# Editing an antibody against a Pedobacter cold shock protein

The binder covers a patch of β-strands and adjoining loops on a CspA-family cold shock protein from Pedobacter, where aromatic and aliphatic side chains lie among charged and polar ones. Every structure and binding change here is a computational prediction, not an experimental observation.

Target sequence: MNEYREGKVVELNPETGFGLIIDQNGQDIYFLLSEVSGLISVDSLVNFDIIKVDQGLMAINISLLL

Starting antibody Fv: VH: EVQLQESGAELVRPGTSVKMSCKAAGYTFTKHRMGWVKQRPGHGLEWIGDINPSSGTTNYNEKFKGKATLTADTSSSTAYMQLSSLTSEDSALYYCARDAPPFYNALDYWGQGTLVTVSA VL: DIVMTQSPASLSASVGETVTITCRASENVYFELTWYQQKQGKSPQLLVYNADDLAEGVPSRFSGSGSGTQFSLKINSLQPEDFGSYYCQHKYSLPFTFGTGTKLEIK

Here is the predicted structure of the unmutated complex.
């Protein structure tokens, strides 16, 4: 079971294909731009899960906080 | 090659403050948080906190709030930790340690440590 | 705070033996567990990250395993340079606490 976290999107980088979230603990976590559907922008507040992939840790299941 | 060079040993009196430095080389200083860790014999390793050098934002272990102050100077690629109101409990070896890129979530390079001795 | 308890606190082993040390988290830390090696008189060095990924340059005789609250570090065929202390750390939530440590001594 993946852990739910909350955070803020602080970067969207089309050239690398990654976005960056800072969570409630000040920890940085990457996510793939291609895995996000819907309207996510810099400063969006989001829910997400953390999973382990081949590159390391990644955020998935990103959705806006109401 | 990543290198973290810490400032030299400090012998100080109780009730005073000390400020130690951690000079970074071999990487883009602003791209990595800098962590700080305390080590005393018999007490293992204690995480003090970290700082994002680009924004100046910090995370502290609640145990060290009010004791430790973390700052960074991007022009000299140097992180600092100040310890205030020193007591014998603050006698320890203090490491700076770089946060790895977000994928790794670990402290990947460590300085050699700054020994602080608080003596009456 | 999440408490990280290592066992054993110390052990003696001979060169060539295989040893396993463990780290238990008081709460689920998922895969956000790191192992460090500290040789006598030296700074800690990153050994394993994300529970089971070896850091650059770490020999394959080291392996990490586990998730959630139970983690292990296994060292196959101990070498003289492997003696020292081992610490786990979680970086799941503040504060990012270290384990109590395991001292590995030559028998």

Numbering runs sequentially along each chain, rather than following an antibody scheme. Initially, the heavy chain's CDR-H3 loop lies against target F18, Y30, L57 and their neighbors, while the light chain reaches target E3, R5, N25 and K52. Each mutant is built on the running best and compared with it.

## Mutant 1

Heavy N105D + light Y30I greatly reduces predicted binding. Heavy N105, in CDR-H3, was hydrogen-bonded to target Q27, and light Y30, in CDR-L1, rested on target M1 and E3. Aspartate may be unwelcome near the acidic target D28, but the mutant cannot be placed reliably, so the cause remains open.

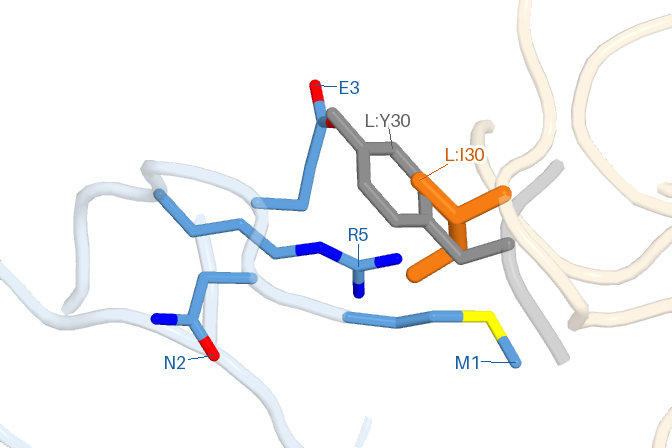
Light Y30I near target M1, N2, E3 and R5, with the old side chain gray, the new one orange and target residues blue. The close-ups each come from a single predicted structure, whose polar contacts are dashed; the description keeps to bonds found in a majority of the models.

## Mutant 2

With heavy R33K, predicted binding is essentially unchanged. This CDR-H1 arginine only grazed target D28, whereas lysine forms a salt bridge with it. The charge is conserved, and the new pairing brings no clear benefit. The starting design remains the running best.

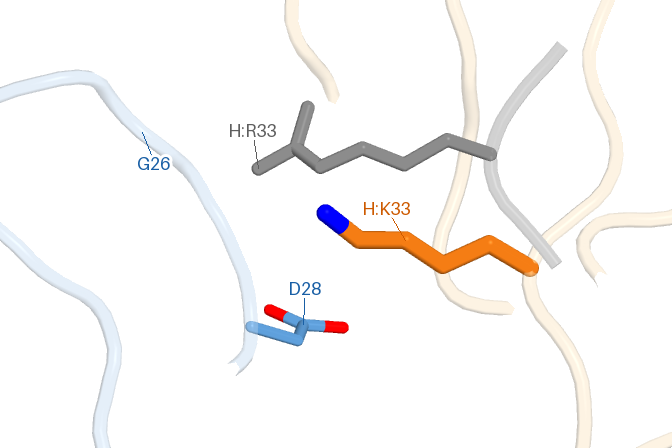
Heavy R33K beside target G26 and D28.

## Mutant 3

Light F31K + light E32T sharply reduces predicted binding. In CDR-L1, light F31 lay against target K52, and light E32 formed a salt bridge with target R5. No dependable pose emerges. Putting lysine beside lysine and removing the arginine's partner are both plausible costs.

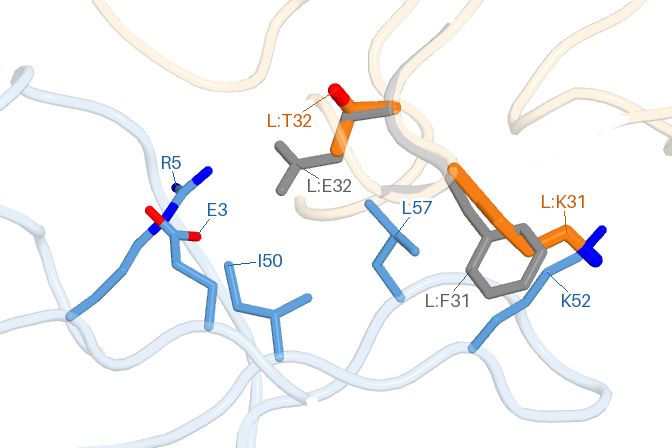
Light F31K + light E32T, laid onto the earlier design's pose, with target E3, R5, I50, K52 and L57.

## Mutant 4

For heavy D99S + light E32D + light D52A, predicted binding is much reduced. Heavy D99 had no stable target contact, but light E32 paired with target R5, and light D52, in CDR-L2, with target K52. Shortening one acid and removing the other may disrupt both salt bridges, though the pose is too uncertain to tell.

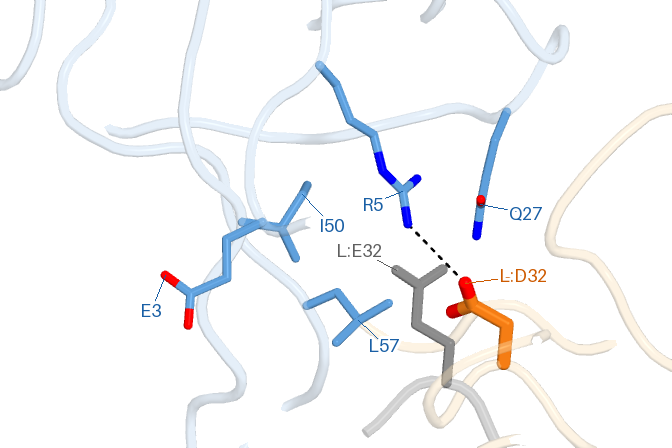
Light E32D among target E3, R5, Q27, I50 and L57.

## Mutant 5

Light Y30V + light D53M improves predicted binding. Valine settles against target I50, leaving the tyrosine's contacts with target M1 and E3. In CDR-L2, methionine trades a salt bridge with target K52 for packing against that lysine and target G56. Light F31 also gains target I50 and I51.

Better nonpolar contact may explain the gain, although neither edit is tested alone. Both enter the running best.

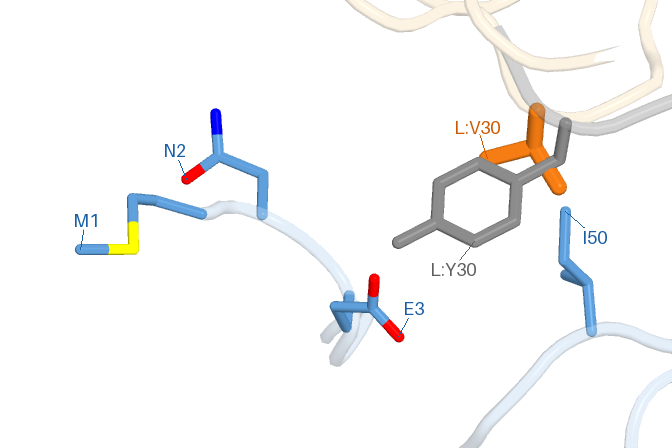
Light Y30V with target M1, N2, E3 and I50.

## Mutant 6

Predicted binding is improved by light Y92N. This CDR-L3 tyrosine leaned on target R5 and made backbone hydrogen bonds to target N25 and Q27. Asparagine keeps the bond to target N25 and adds one to the backbone of target N2, while light L94 and F96 gain contacts with target N25.

A small polar residue may let the loop sit more snugly. The edit is carried forward.

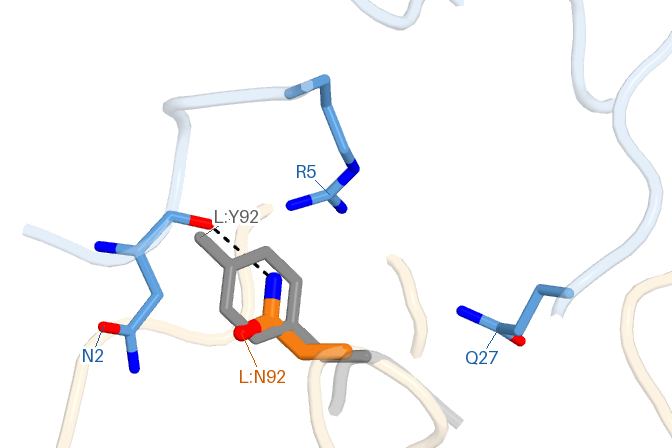
Light Y92N near target N2, R5 and Q27.

## Mutant 7

Heavy R33K + heavy N105Q + light Y49H gives improved predicted binding. In the running best, heavy N105 only packed against target L57. The longer glutamine keeps that contact and hydrogen-bonds to target Q27 and the backbone of target D28. Heavy K33 retains a bond to the target G26 backbone but loses the salt bridge that arginine had by now formed with target D28. Light 49, in the framework, makes no lasting target contact either way.

Glutamine's reach is a plausible explanation, but its contribution is not isolated. All three edits join the running best.

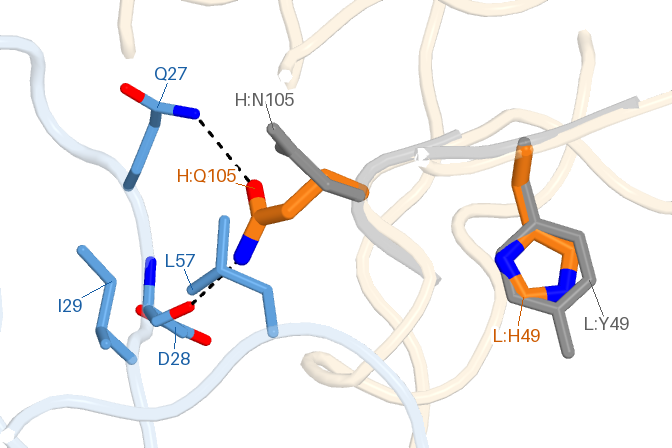
Heavy N105Q + light Y49H, with target Q27, D28, I29 and L57.

## Mutant 8

Light E32T on its own reduces predicted binding. Glutamate formed a salt bridge with target R5 and lay against target I50 and L57, whereas the short, neutral threonine only brushes all three. This position appears to benefit from both charge and length, so the running best keeps glutamate.

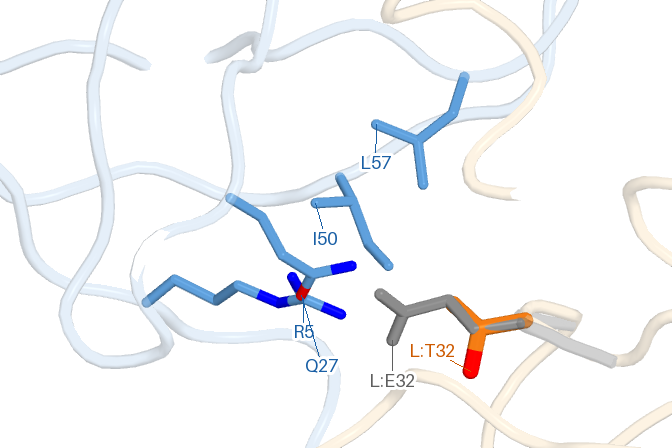
Light E32T among target R5, Q27, I50 and L57.

## Mutant 9

With light N50R, predicted binding is greatly reduced. This CDR-L2 asparagine made a backbone hydrogen bond with target K52 and sat against target G56. Arginine may be too bulky here, or repelled by the lysine, but there is no trustworthy pose to distinguish these ideas.

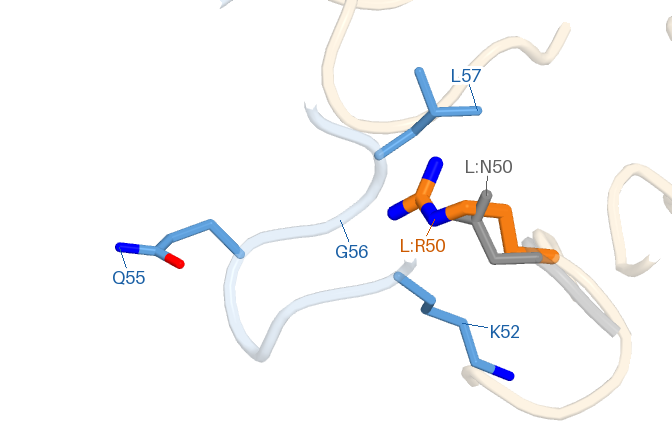
Light N50R near target K52, Q55, G56 and L57.

## Mutant 10

Heavy F103S + light S93G strongly reduces predicted binding. The CDR-H3 phenylalanine packed against target F18, Y30, Q55 and M58. Serine keeps the backbone bond to target L57 and bonds to the target Q55 backbone, but gives up that packing. Light 93 scarcely touches target N25 before or after, yet its neighbors, light N92 and L94, lose their backbone bonds to that residue. Losing the ring and loosening CDR-L3 could both contribute.

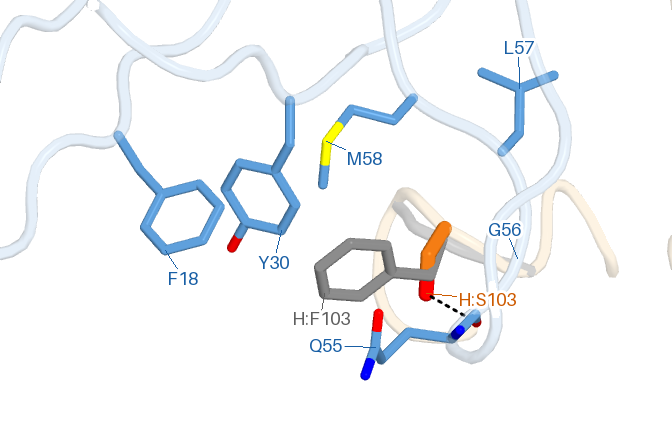
Heavy F103S with target F18, Y30, Q55, G56, L57 and M58.

## Mutant 11

Predicted binding is much reduced for heavy P102M + light M53Q. Heavy P102 rested on target D28 and Y30, and methionine keeps only the latter. Heavy Q105 also loses its bond to target Q27, perhaps because proline helped shape CDR-H3. Light Q53 still lies along target K52 but exchanges contact with target G56 for a bond to the target V53 backbone. The two effects cannot be separated.

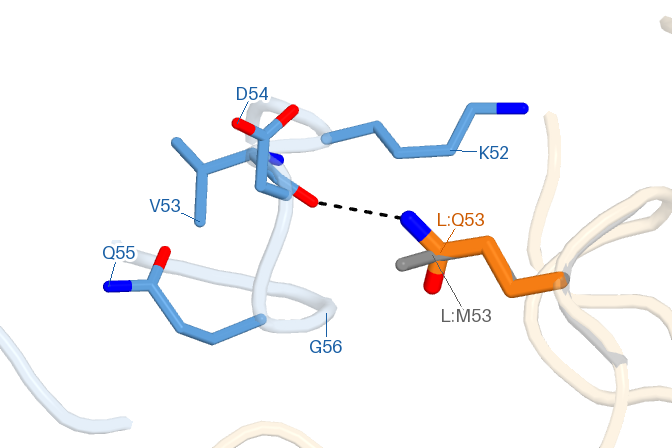
Light M53Q beside target K52, V53, D54, Q55 and G56.

## Mutant 12

Heavy F103R + light S93N + light L94H brings a large reduction in predicted binding. Arginine hydrogen-bonds to target Q55 but loses the ring's contacts with target F18 and M58. Both new CDR-L3 residues add hydrogen bonds to target N25, while heavy N59 loses its own. The extra polar contacts may be poor compensation for lost hydrophobic packing.

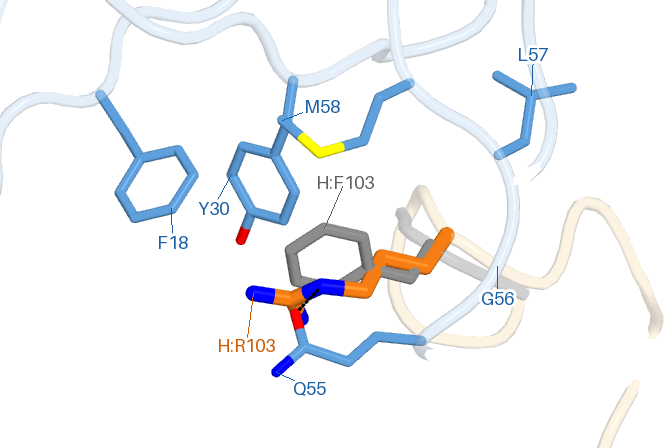
Heavy F103R with target F18, Y30, Q55, G56, L57 and M58.

## Mutant 13

For heavy F103Y + light F96R, predicted binding is reduced. Tyrosine preserves most of the phenylalanine's contacts but loses target F18, perhaps because its hydroxyl shifts the ring. In CDR-L3, arginine replaces packing against target N25 and Q27 with a bond to the target N25 backbone. Either edit could be responsible.

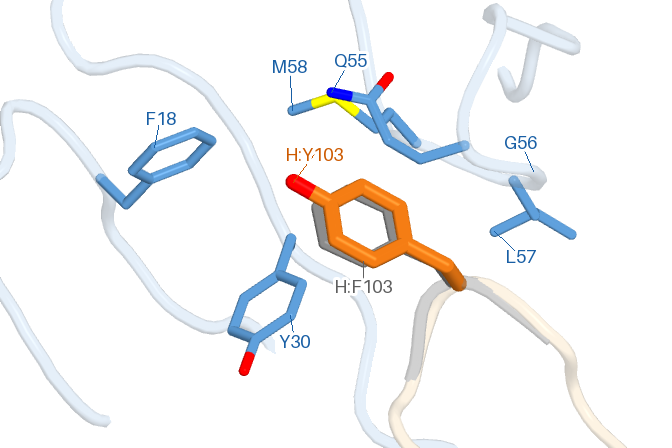
Heavy F103Y with target F18, Y30, Q55, G56, L57 and M58.

## Mutant 14

Light F31I + light N50S + light F96H reduces predicted binding severely. Light F31 spanned target I50, I51, K52 and L57, light N50 met target K52 and G56, and light F96 covered target N25 and Q27. Smaller side chains may leave these surfaces poorly filled, though the mutant's placement is unresolved.

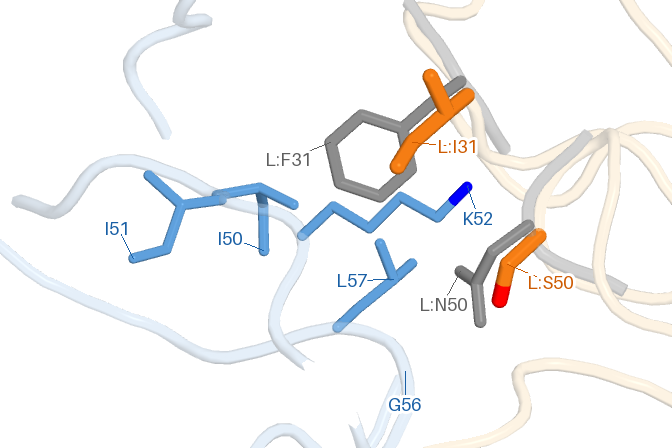
Light F31I + light N50S near target I50, I51, K52, G56 and L57.

## Mutant 15

With heavy K33A + light D52Y, predicted binding is far reduced. Alanine loses the lysine's bond to the target G26 backbone. Tyrosine lies against target K52 but cannot replace the salt bridge, and light N50 and K91 lose backbone bonds to the target too. The combined loss of polar contacts probably explains the drop.

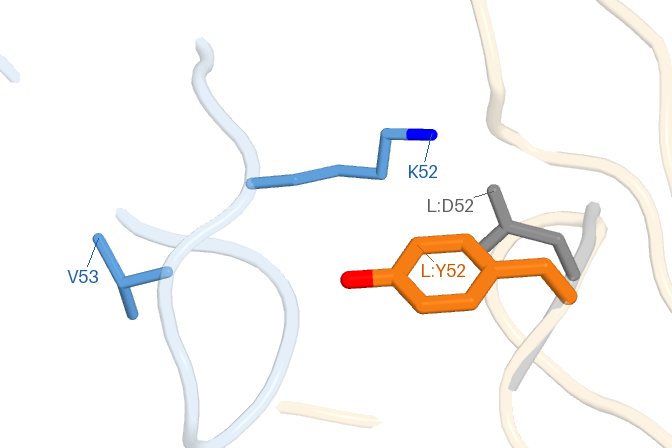
Light D52Y beside target K52 and V53.

## The resulting design

Mutant 7 is the overall best, with a confidently modelled interface and predicted binding greatly improved over the start. It carries heavy R33K + heavy N105Q + light Y30V + light Y49H + light D53M + light Y92N.

Final sequence: VH: EVQLQESGAELVRPGTSVKMSCKAAGYTFTKHKMGWVKQRPGHGLEWIGDINPSSGTTNYNEKFKGKATLTADTSSSTAYMQLSSLTSEDSALYYCARDAPPFYQALDYWGQGTLVTVSA VL: DIVMTQSPASLSASVGETVTITCRASENVVFELTWYQQKQGKSPQLLVHNADMLAEGVPSRFSGSGSGTQFSLKINSLQPEDFGSYYCQHKNSLPFTFGTGTKLEIK

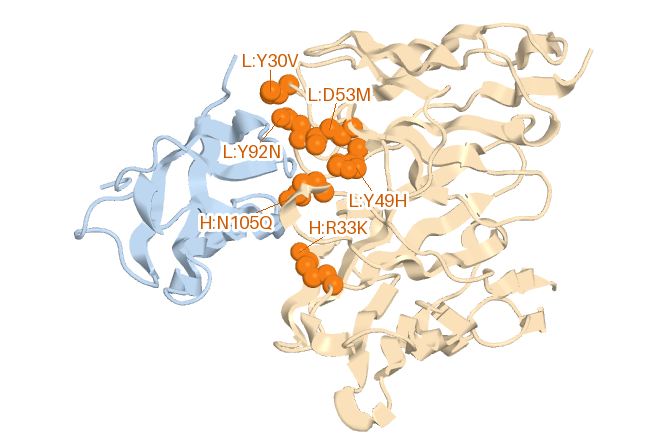
The final complex, with the target pale blue, the binder pale orange and side chains that differ from the start as orange spheres.

## What this target wants

The predictions favor nonpolar packing bordered by well-placed polar groups. Phenylalanine at heavy 103 covers target F18, Y30 and M58, with heavy P102 alongside. Light V30, F31 and M53 cover the stretch around target I50 and K52, and light F96 lies over target N25 and Q27.

They also favor acids at light 32 and 52, facing target R5 and K52, and neutral amides at light 50, light 92 and heavy 105. Heavy K33 supplies a hydrogen bond to the target backbone.

The clearest things to avoid are threonine at light 32 and arginine at light 50, each tested alone. Replacing the interface phenylalanines, heavy P102 or light D52 also looks unfavorable, although that evidence comes from combined edits. Extra hydrogen bonds do not guarantee better predicted binding, especially when they come at the expense of packing.